# Fitting an antibody to a Bacillus group-specific protein

How do you grip a surface that mixes oily side chains with charges of both signs? That is the problem posed by this site on the group-specific protein from Bacillus. Covering the oily parts is favorable, but every charge we take out of water needs a new partner.

Here is the target sequence: MTFEDNRKLGIQQGCIVITDQSQYLVVKKNENYSLLSIATAECINFEVSLEHLEEMVQVDLKEKIQDIIPPENIKIVAQNRI

We start from this antibody Fv: VH: QVQLQESGPGLVKPSETLSLTCTVSGFSHTNLWIHWVRQAPGKGLEWLGVINSDGTTTYNTPFTSRLTISVDTSKNQFSLKLSSVTAADTAVYYCAREKSPYLDHWGQGTLVTVSS VL: EIVLTQSPDFQSVTPKEKVTITCRASQSVSSLLHWYQQKPDQSPKLLIKHANTLVSGIPSRFSGSGSGTDFTLTINSLEAEDAATYYCQQNRNGRATFGQGTKLEIK

Modelled complex:
């Protein structure tokens, strides 16, 4: 009997990375990637490949990745004003 | 609000062990990173090392043989021990909290003088 | 080890003028470069995080720029209270280093 884990496990453009500290949108400019903080809209301009971005979160930011939400699973909802 | 306070003896004799405590308050103790930084009189800041609340440590390379950083999570206390001290270890010693990845809160510092 | 070299080591400055301090890294630190202010007999205080993001509560006359190896802190109309020593700090690969510091004094 074999178990398959069908969850998406990689950082990709447009995903949300949820850590023990923050929530980030992965953004692209040219061929490089950076993190946009959801809460503050501040950009951490890493400007690195996708392969290196996950390591930079865990090693350089020292945040534990708890979930990676692929772009197809993200919905932005504007709530009523006033 | 996060607060850090260093404490320990202000005078240590050469060849003995310098021992300091950093007491942290103002938030939950999960995934907390505490740095130790020192500053000799009239000199710049020197990074000594960092510890996570789970006990994981990284030391600045020149200090790996003499430095021990530890944590007592039941008391929210982080400790620094520096063995075989000389006059070159005279400095103000700071503890500081890392909020990924910068040091956003610093203790007031404690002066340790190494003298006969 | 990543070495941070600041320039100048010391500068005497007239109030209301623009001050520029540089920090050069021996290898790329991406945007993982932070600036601190230390006044005499005080602990360091964080000014700028991630090279260019001003910390809440810090006056808008402070700004930071750069990425990779070359970084700049700018004080855009110096005030007397800005007399202090300024440090850059990097933390690539979980290891921190500080620049040697830049001392600003008021003429």
């Amino acid at each position: 009997m074999t178990f398959e884990d069908n969850r998406k496990l990689g950082i990709q453009q447009g995903c949300i990375v949820i850590t023990d500290q923050s929530q980030y949108l992965v953004v692209k400019k040219n061929e490089n990637y950076s993190l946009l903080s959801i809460a503050t809209a501040e950009c951490i301009n890493f400007e690195v490949s996708l392969e290196h971005l996950e390591e930079m979160v865990q090693v350089d930011l020292k945040e534990k990745i708890q979930d990676i939400i692929p772009p197809e699973n993200i919905k932005i909802v504007a709530q009523n004003r006033i | 609000q996060v607060q850090l306070q260093e404490s320990g003896p202000g005078l240590v004799k050469p060849s003995e062990t310098l021992s300091l405590t950093c007491t942290v308050s103002g938030f939950s103790h999960t995934n907390l990173w505490i740095h130790w930084v020192r500053q000799a009189p009239g000199k710049g800041l020197e990074w000594l090392g960092v510890i996570n609340s789970d006990g994981t440590t990284t030391y600045n390379t020149p200090f790996t043989s003499r430095l021990t950083i530890s944590v007592d999570t039941s008391k929210n206390q982080f400790s620094l021990k520096l063995s075989s001290v000389t006059a070159a270890d005279t400095a103000v010693y700071y503890c500081a909290r890392e909020k990924s990845p910068y040091l956003d809160h610093w203790g007031q510092g404690t002066l340790v003088t190494v003298s006969s | 080890e990543i070495v941070l070299t600041q320039s100048p080591d010391f500068q005497s400055v007239t109030p209301k003028e623009k001050v520029t301090i540089t920090c050069r890294a021996s290898q790329s630190v991406s945007s993982l470069l932070h600036w601190y202010q230390q006044k005499p007999d005080q602990s360091p205080k964080l000014l700028i995080k991630h090279a260019n993001t001003l910390v809440s509560g810090i006056p808008s006359r402070f700004s930071g720029s750069g990425s990779g190896t070359d970084f700049t802190l700018t004080i855009n109309s110096l005030e007397a209270e800005d007399a202090a020593t300024y440090y850059c700090q990097q933390n690539r690969n979980g290891r921190a280093t500080f620049g040697q510091g830049t001392k600003l004094e008021i003429k």

Residues are numbered sequentially along each chain, without an antibody numbering scheme. All the structures and binding outcomes here come from computational prediction, and none is measured.

At the outset, the light chain lies along the target strand from Glu42 to Phe46 and reaches target Asp60, while the heavy chain meets target Asp20, Leu61 and Lys62. Each step mutates the best design so far, which we call the working design.

## Step 1

We change heavy-chain Ser100 to Tyr and light-chain Gly94 to Trp. The serine rests on target Leu61 and hydrogen-bonds to its backbone; the glycine grazes target Val59, Asp60 and Lys62.

The binder bearing both is predicted to stick far worse than the working design. It finds no reliable pose. Crowding is plausible, but we cannot say from which ring.

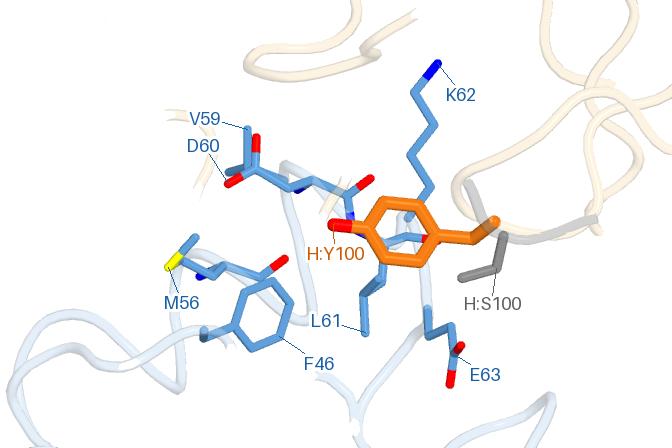
Heavy-chain Ser100 to Tyr, overlaid on the earlier pose near target Leu61, with the old side chain gray, the new one orange and target residues blue. The close-ups each come from a single predicted structure, whose polar contacts are dashed; the text goes by what most predictions agree on, which may be fewer bonds.

## Step 2

Next come heavy-chain Glu98 to Thr and light-chain Asn93 to Gly. The glutamate forms a salt bridge with target Lys62, and the asparagine's backbone hydrogen-bonds to target Asp60.

Per the model, binding moves sharply downward. The placement is uncertain, and either lost charge or a floppier loop could be responsible.

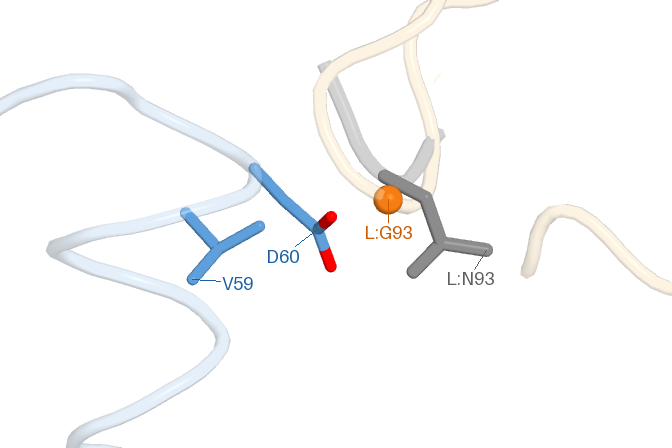
Light-chain Asn93 to Gly beside target Val59 and Asp60.

## Step 3

Now we change only heavy-chain Glu98 to Asp, shortening the partner of target Lys62 while keeping its charge.

Once this mutation is made, the predicted interaction is strengthened, and we carry it forward. Curiously, the aspartate only brushes the lysine. Heavy-chain Pro101 gains contact with target Asp60, while heavy-chain Ser100 loses its bond to the target backbone. These contacts do not clearly explain the gain.

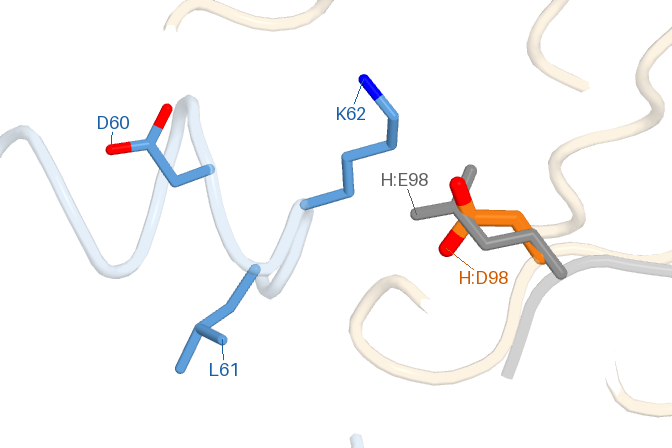
Heavy-chain Glu98 to Asp near target Lys62.

## Step 4

We take light-chain Asn52 to Thr, at a position that just skims target Asn45.

This likely makes a looser binder than the working design. Threonine keeps no steady contact, so even that light touch may matter.

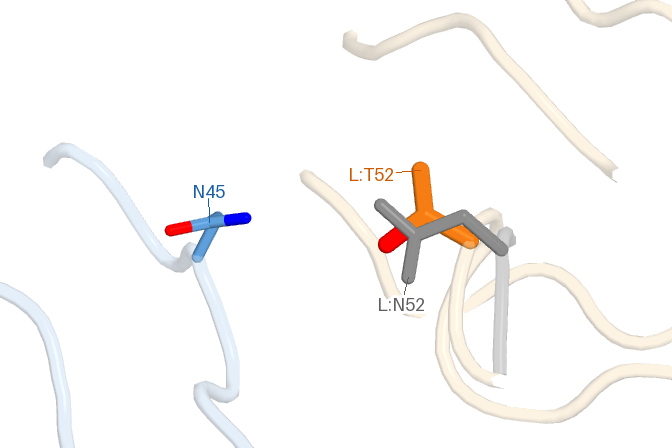
Light-chain Asn52 to Thr with target Asn45.

## Step 5

In the heavy chain, we return Asp98 to Glu, beside target Lys62, and change Leu103 to Phe. The leucine has no lasting target contact.

This binder is predicted to stick far worse than the working design, with no dependable pose. Since it differs from the starting design only by the phenylalanine, that ring is the suspect, perhaps distorting the loop's base.

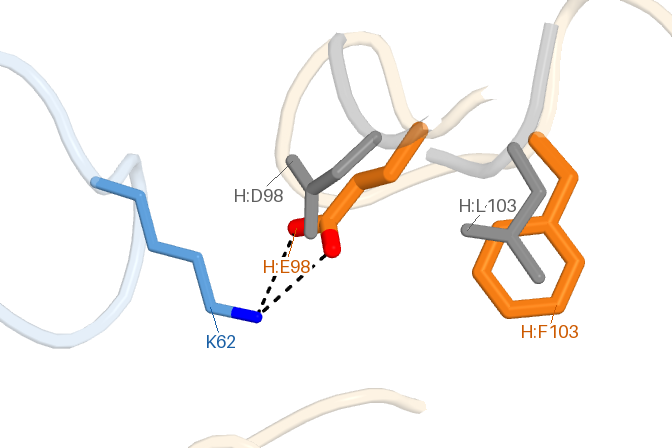
Heavy-chain Asp98 to Glu and Leu103 to Phe, with target Lys62.

## Step 6

Consider heavy-chain Trp33 to Asp. The tryptophan lies against target Lys62, so we are trading a ring for a complementary charge.

Modelled binding drops steeply, and no trustworthy pose emerges. A broad aromatic face probably supports the lysine's long side chain in a way that a short acid cannot.

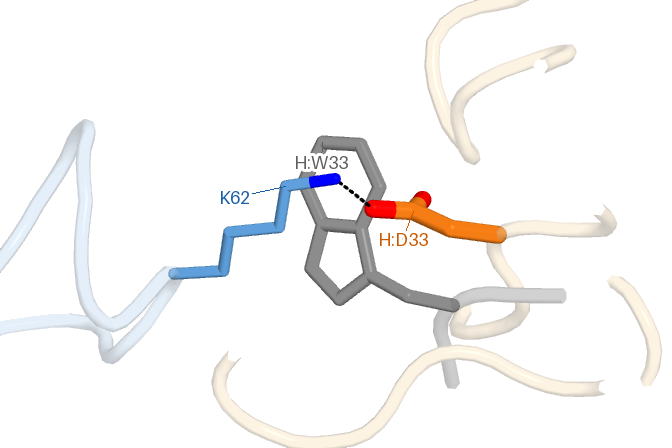
Heavy-chain Trp33 to Asp beside target Lys62.

## Step 7

We change light-chain Arg92 to Lys. The arginine leans on target Met56 and forms a salt bridge with target Asp60.

With this mutation, the predicted interaction is undermined. Lysine scarcely reaches the aspartate and misses the methionine, although heavy-chain Ser100 picks up target Glu63. Arginine's reach and flat head seem to matter beyond its charge.

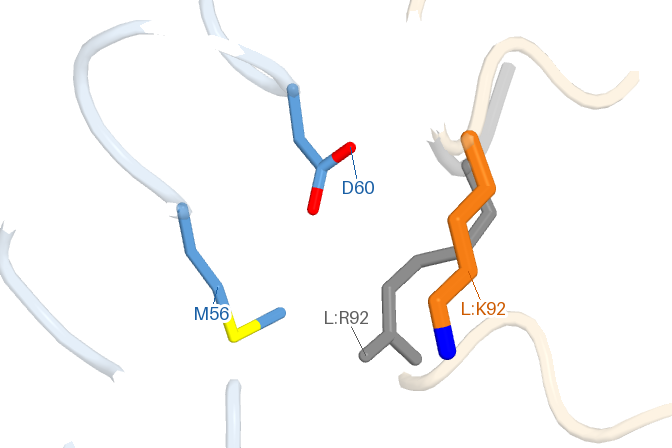
Light-chain Arg92 to Lys with target Met56 and Asp60.

## Step 8

Now take heavy-chain Asn31 to Ser. On the target, the asparagine nestles against Asp20 and Lys64, and hydrogen-bonds to Asp20 and the Lys62 backbone.

The result is likely a looser binder. Serine only grazes target Asp20 and Gln21, and appears too short to bridge the two target loops.

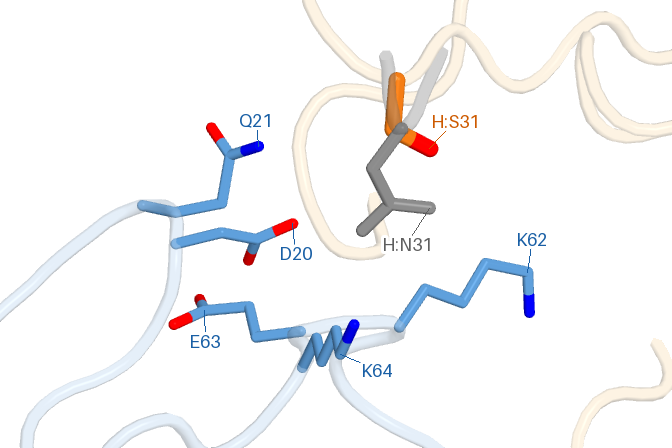
Heavy-chain Asn31 to Ser among target Asp20, Gln21, Lys62 and Lys64.

## Step 9

Two heavy-chain mutations arrive together, Thr30 to Ser and Pro101 to Ser. The threonine has no steady target partner; the proline sits against target Asp60 and Leu61.

The binder bearing both is predicted to stick far better, and it becomes the working design. Neither serine makes much contact. Instead, heavy-chain Asp98 gains a salt bridge to target Lys62, and light-chain Ser30 and Ser67 hydrogen-bond to target Glu47, while light-chain bonds to the backbones of target Phe46 and Asp60 disappear. Removing proline may let the interface resettle, but we cannot credit either mutation alone.

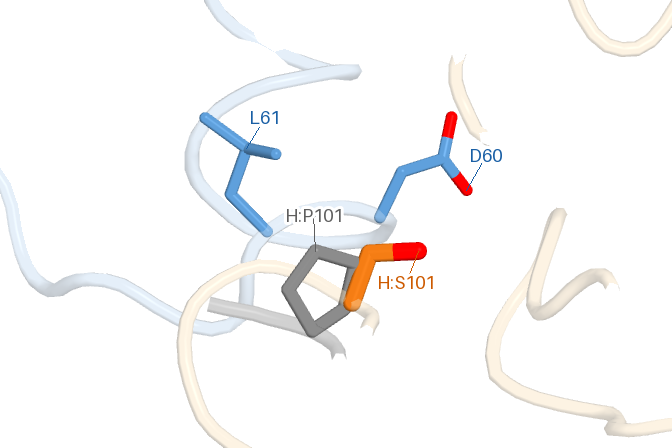
Heavy-chain Pro101 to Ser beside target Asp60 and Leu61.

## Step 10

We try heavy-chain Asn31 to Asp. The amide still links target Asp20, Lys62 and Lys64, and its replacement is similar in size but charged.

Per the model, binding moves downward. Aspartate forms a salt bridge with target Lys64, but also sits close to target Asp20. Repulsion and lost hydrogen bonds probably outweigh the new attraction.

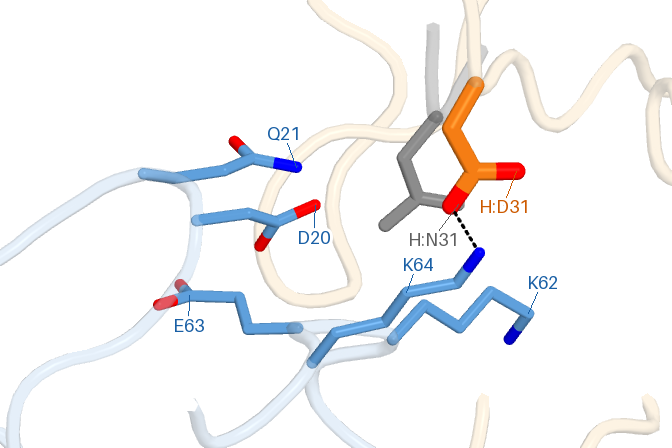
Heavy-chain Asn31 to Asp with target Asp20 and Lys64.

## Step 11

Next is light-chain His50 to Met, where the histidine rests on the oily target Ile44.

Once this is made, the computed interaction is weakened. Methionine still covers the isoleucine, but the light chain loses its bonds to target Glu47 and its arginine's contact with target Met56, regaining a backbone bond to target Phe46. The ring may help position the whole chain.

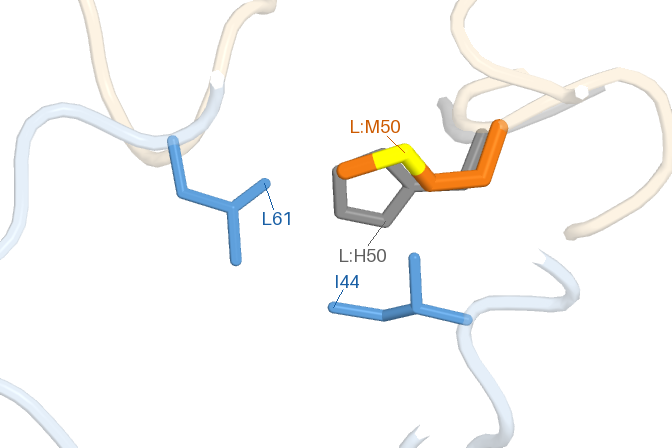
Light-chain His50 to Met near target Ile44 and Leu61.

## Step 12

We pair heavy-chain Ser100 to Tyr with light-chain Ser30 to His. The first serine now hydrogen-bonds to target Glu63; the second touches target Phe46 and bonds to the target Glu47 backbone.

Together they likely make a far looser binder. Yet tyrosine reaches target Gln21, Ser22 and Glu63, and histidine reaches target Phe46, Val48 and Met56. Both original hydrogen bonds are gone, and touching more residues apparently does not compensate.

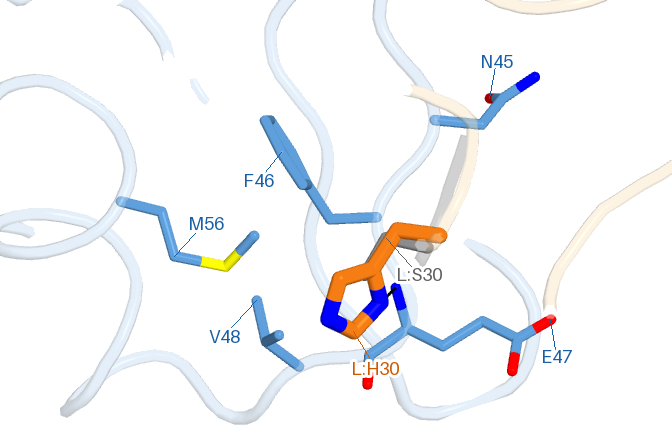
Light-chain Ser30 to His with target Phe46, Glu47, Val48 and Met56.

## Step 13

In the light chain, we change Ser30 to Tyr and Ser31 to His. These serines hold the target backbone at Glu47 and Asn45, respectively.

This binder is expected to stick worse than the working design. Tyrosine meets target Val48 and Met56, and histidine retains target Asn45, though without the backbone-to-backbone bond. The bonds to target Glu47 vanish too, suggesting that the bulkier pair fits the strand less closely.

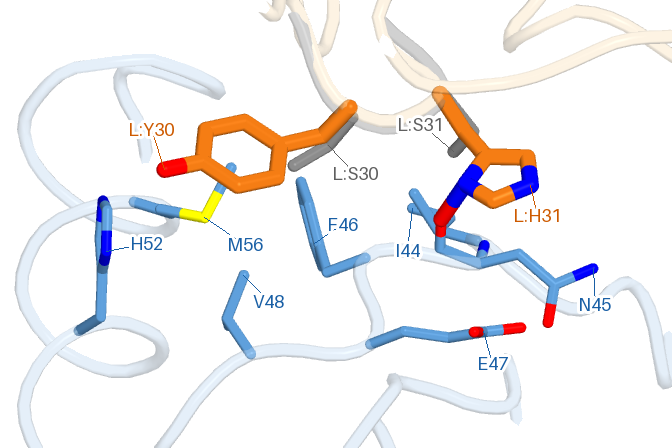
Light-chain Ser30 to Tyr and Ser31 to His along target Asn45 to Val48.

## Step 14

Here we have heavy-chain Ser100 to Phe alone, replacing the hydroxyl that bonds to target Glu63.

Predicted binding moves far downward, with no convincing pose. Both variants with tyrosine here also fared badly, so this position probably favors a small polar residue.

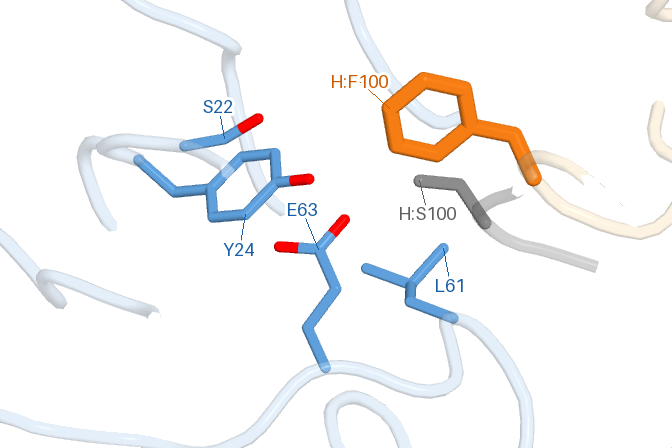
Heavy-chain Ser100 to Phe near target Ser22, Tyr24, Leu61 and Glu63.

## Step 15

We combine heavy-chain Ser101 to Ile with light-chain Ser30 to Asn. The former serine brushes target Asp60 and Leu61; the latter holds target Phe46 and Glu47.

With both made, the modelled interaction is severely undermined. Added bulk at either position could be responsible, but the pose is too uncertain to tell.

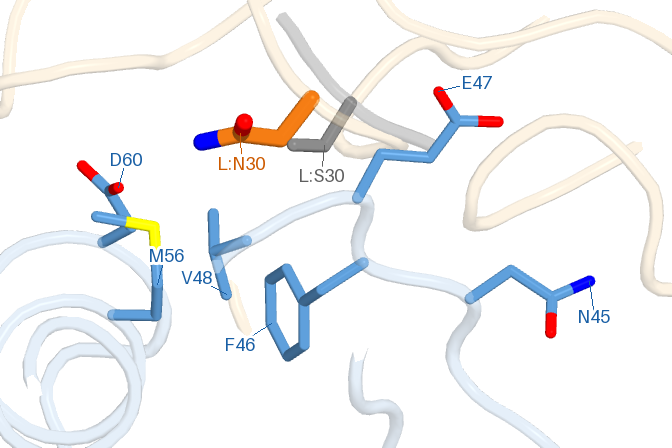
Light-chain Ser30 to Asn beside target Phe46 and Glu47.

## Step 16

In the heavy chain, we change Lys99 to Ser and Ser101 to Glu. The lysine skims target Gln21, and the serine skims target Asp60 and Leu61.

This likely makes a much looser binder. Without a reliable pose, we can only suspect that a more negative loop is unwelcome near target Asp60.

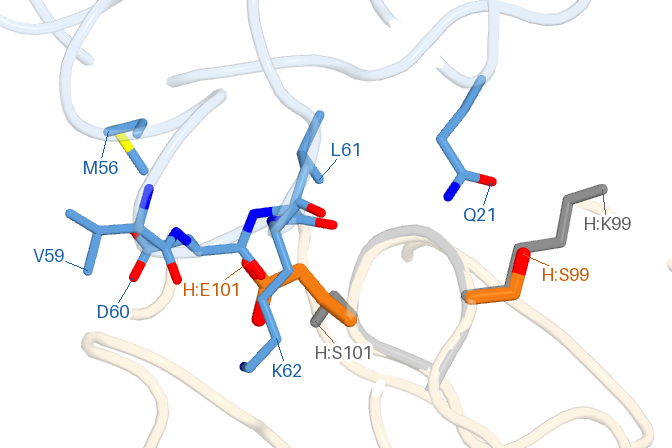
Heavy-chain Lys99 to Ser and Ser101 to Glu, overlaid on the earlier pose near target Gln21, Asp60 and Leu61.

## What this target wants

The best design comes from step 9 and carries heavy-chain Thr30 to Ser, Glu98 to Asp and Pro101 to Ser. It is predicted to bind far better than the start, with moderate confidence in its interface.

Here is its sequence: VH: QVQLQESGPGLVKPSETLSLTCTVSGFSHSNLWIHWVRQAPGKGLEWLGVINSDGTTTYNTPFTSRLTISVDTSKNQFSLKLSSVTAADTAVYYCARDKSSYLDHWGQGTLVTVSS VL: EIVLTQSPDFQSVTPKEKVTITCRASQSVSSLLHWYQQKPDQSPKLLIKHANTLVSGIPSRFSGSGSGTDFTLTINSLEAEDAATYYCQQNRNGRATFGQGTKLEIK

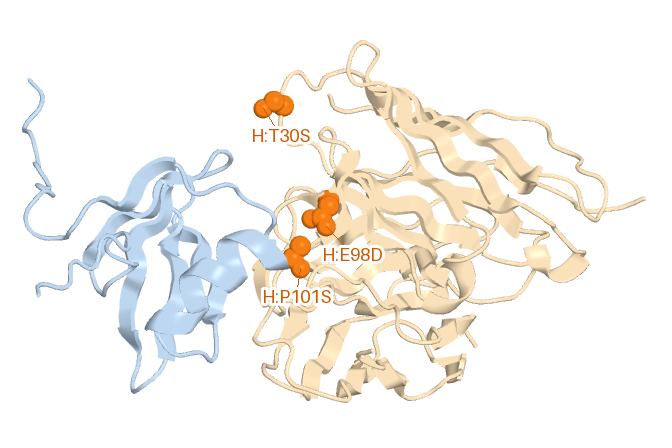
The final complex, with the target pale blue, the binder pale orange and the mutated side chains as orange spheres.

In the heavy chain, the predictions favor meeting target Lys62 with an aromatic face, Trp33, and a short acid, Asp98. They prefer the neutral amide of heavy-chain Asn31 between target Asp20 and Lys64, and small serines at heavy-chain positions 100 and 101, although position 101 is never tested alone.

In the light chain, they favor small Ser30 and Ser31 along the target backbone, again judging from paired mutations. They also favor the ring of light-chain His50 on target Ile44, and the reach of light-chain Arg92 to target Met56 and Asp60.

They disfavor aromatic rings at heavy-chain positions 100 and 103, a new acid beside target Asp20, threonine at light-chain position 52, and extra bulk bought at the price of well-placed hydrogen bonds.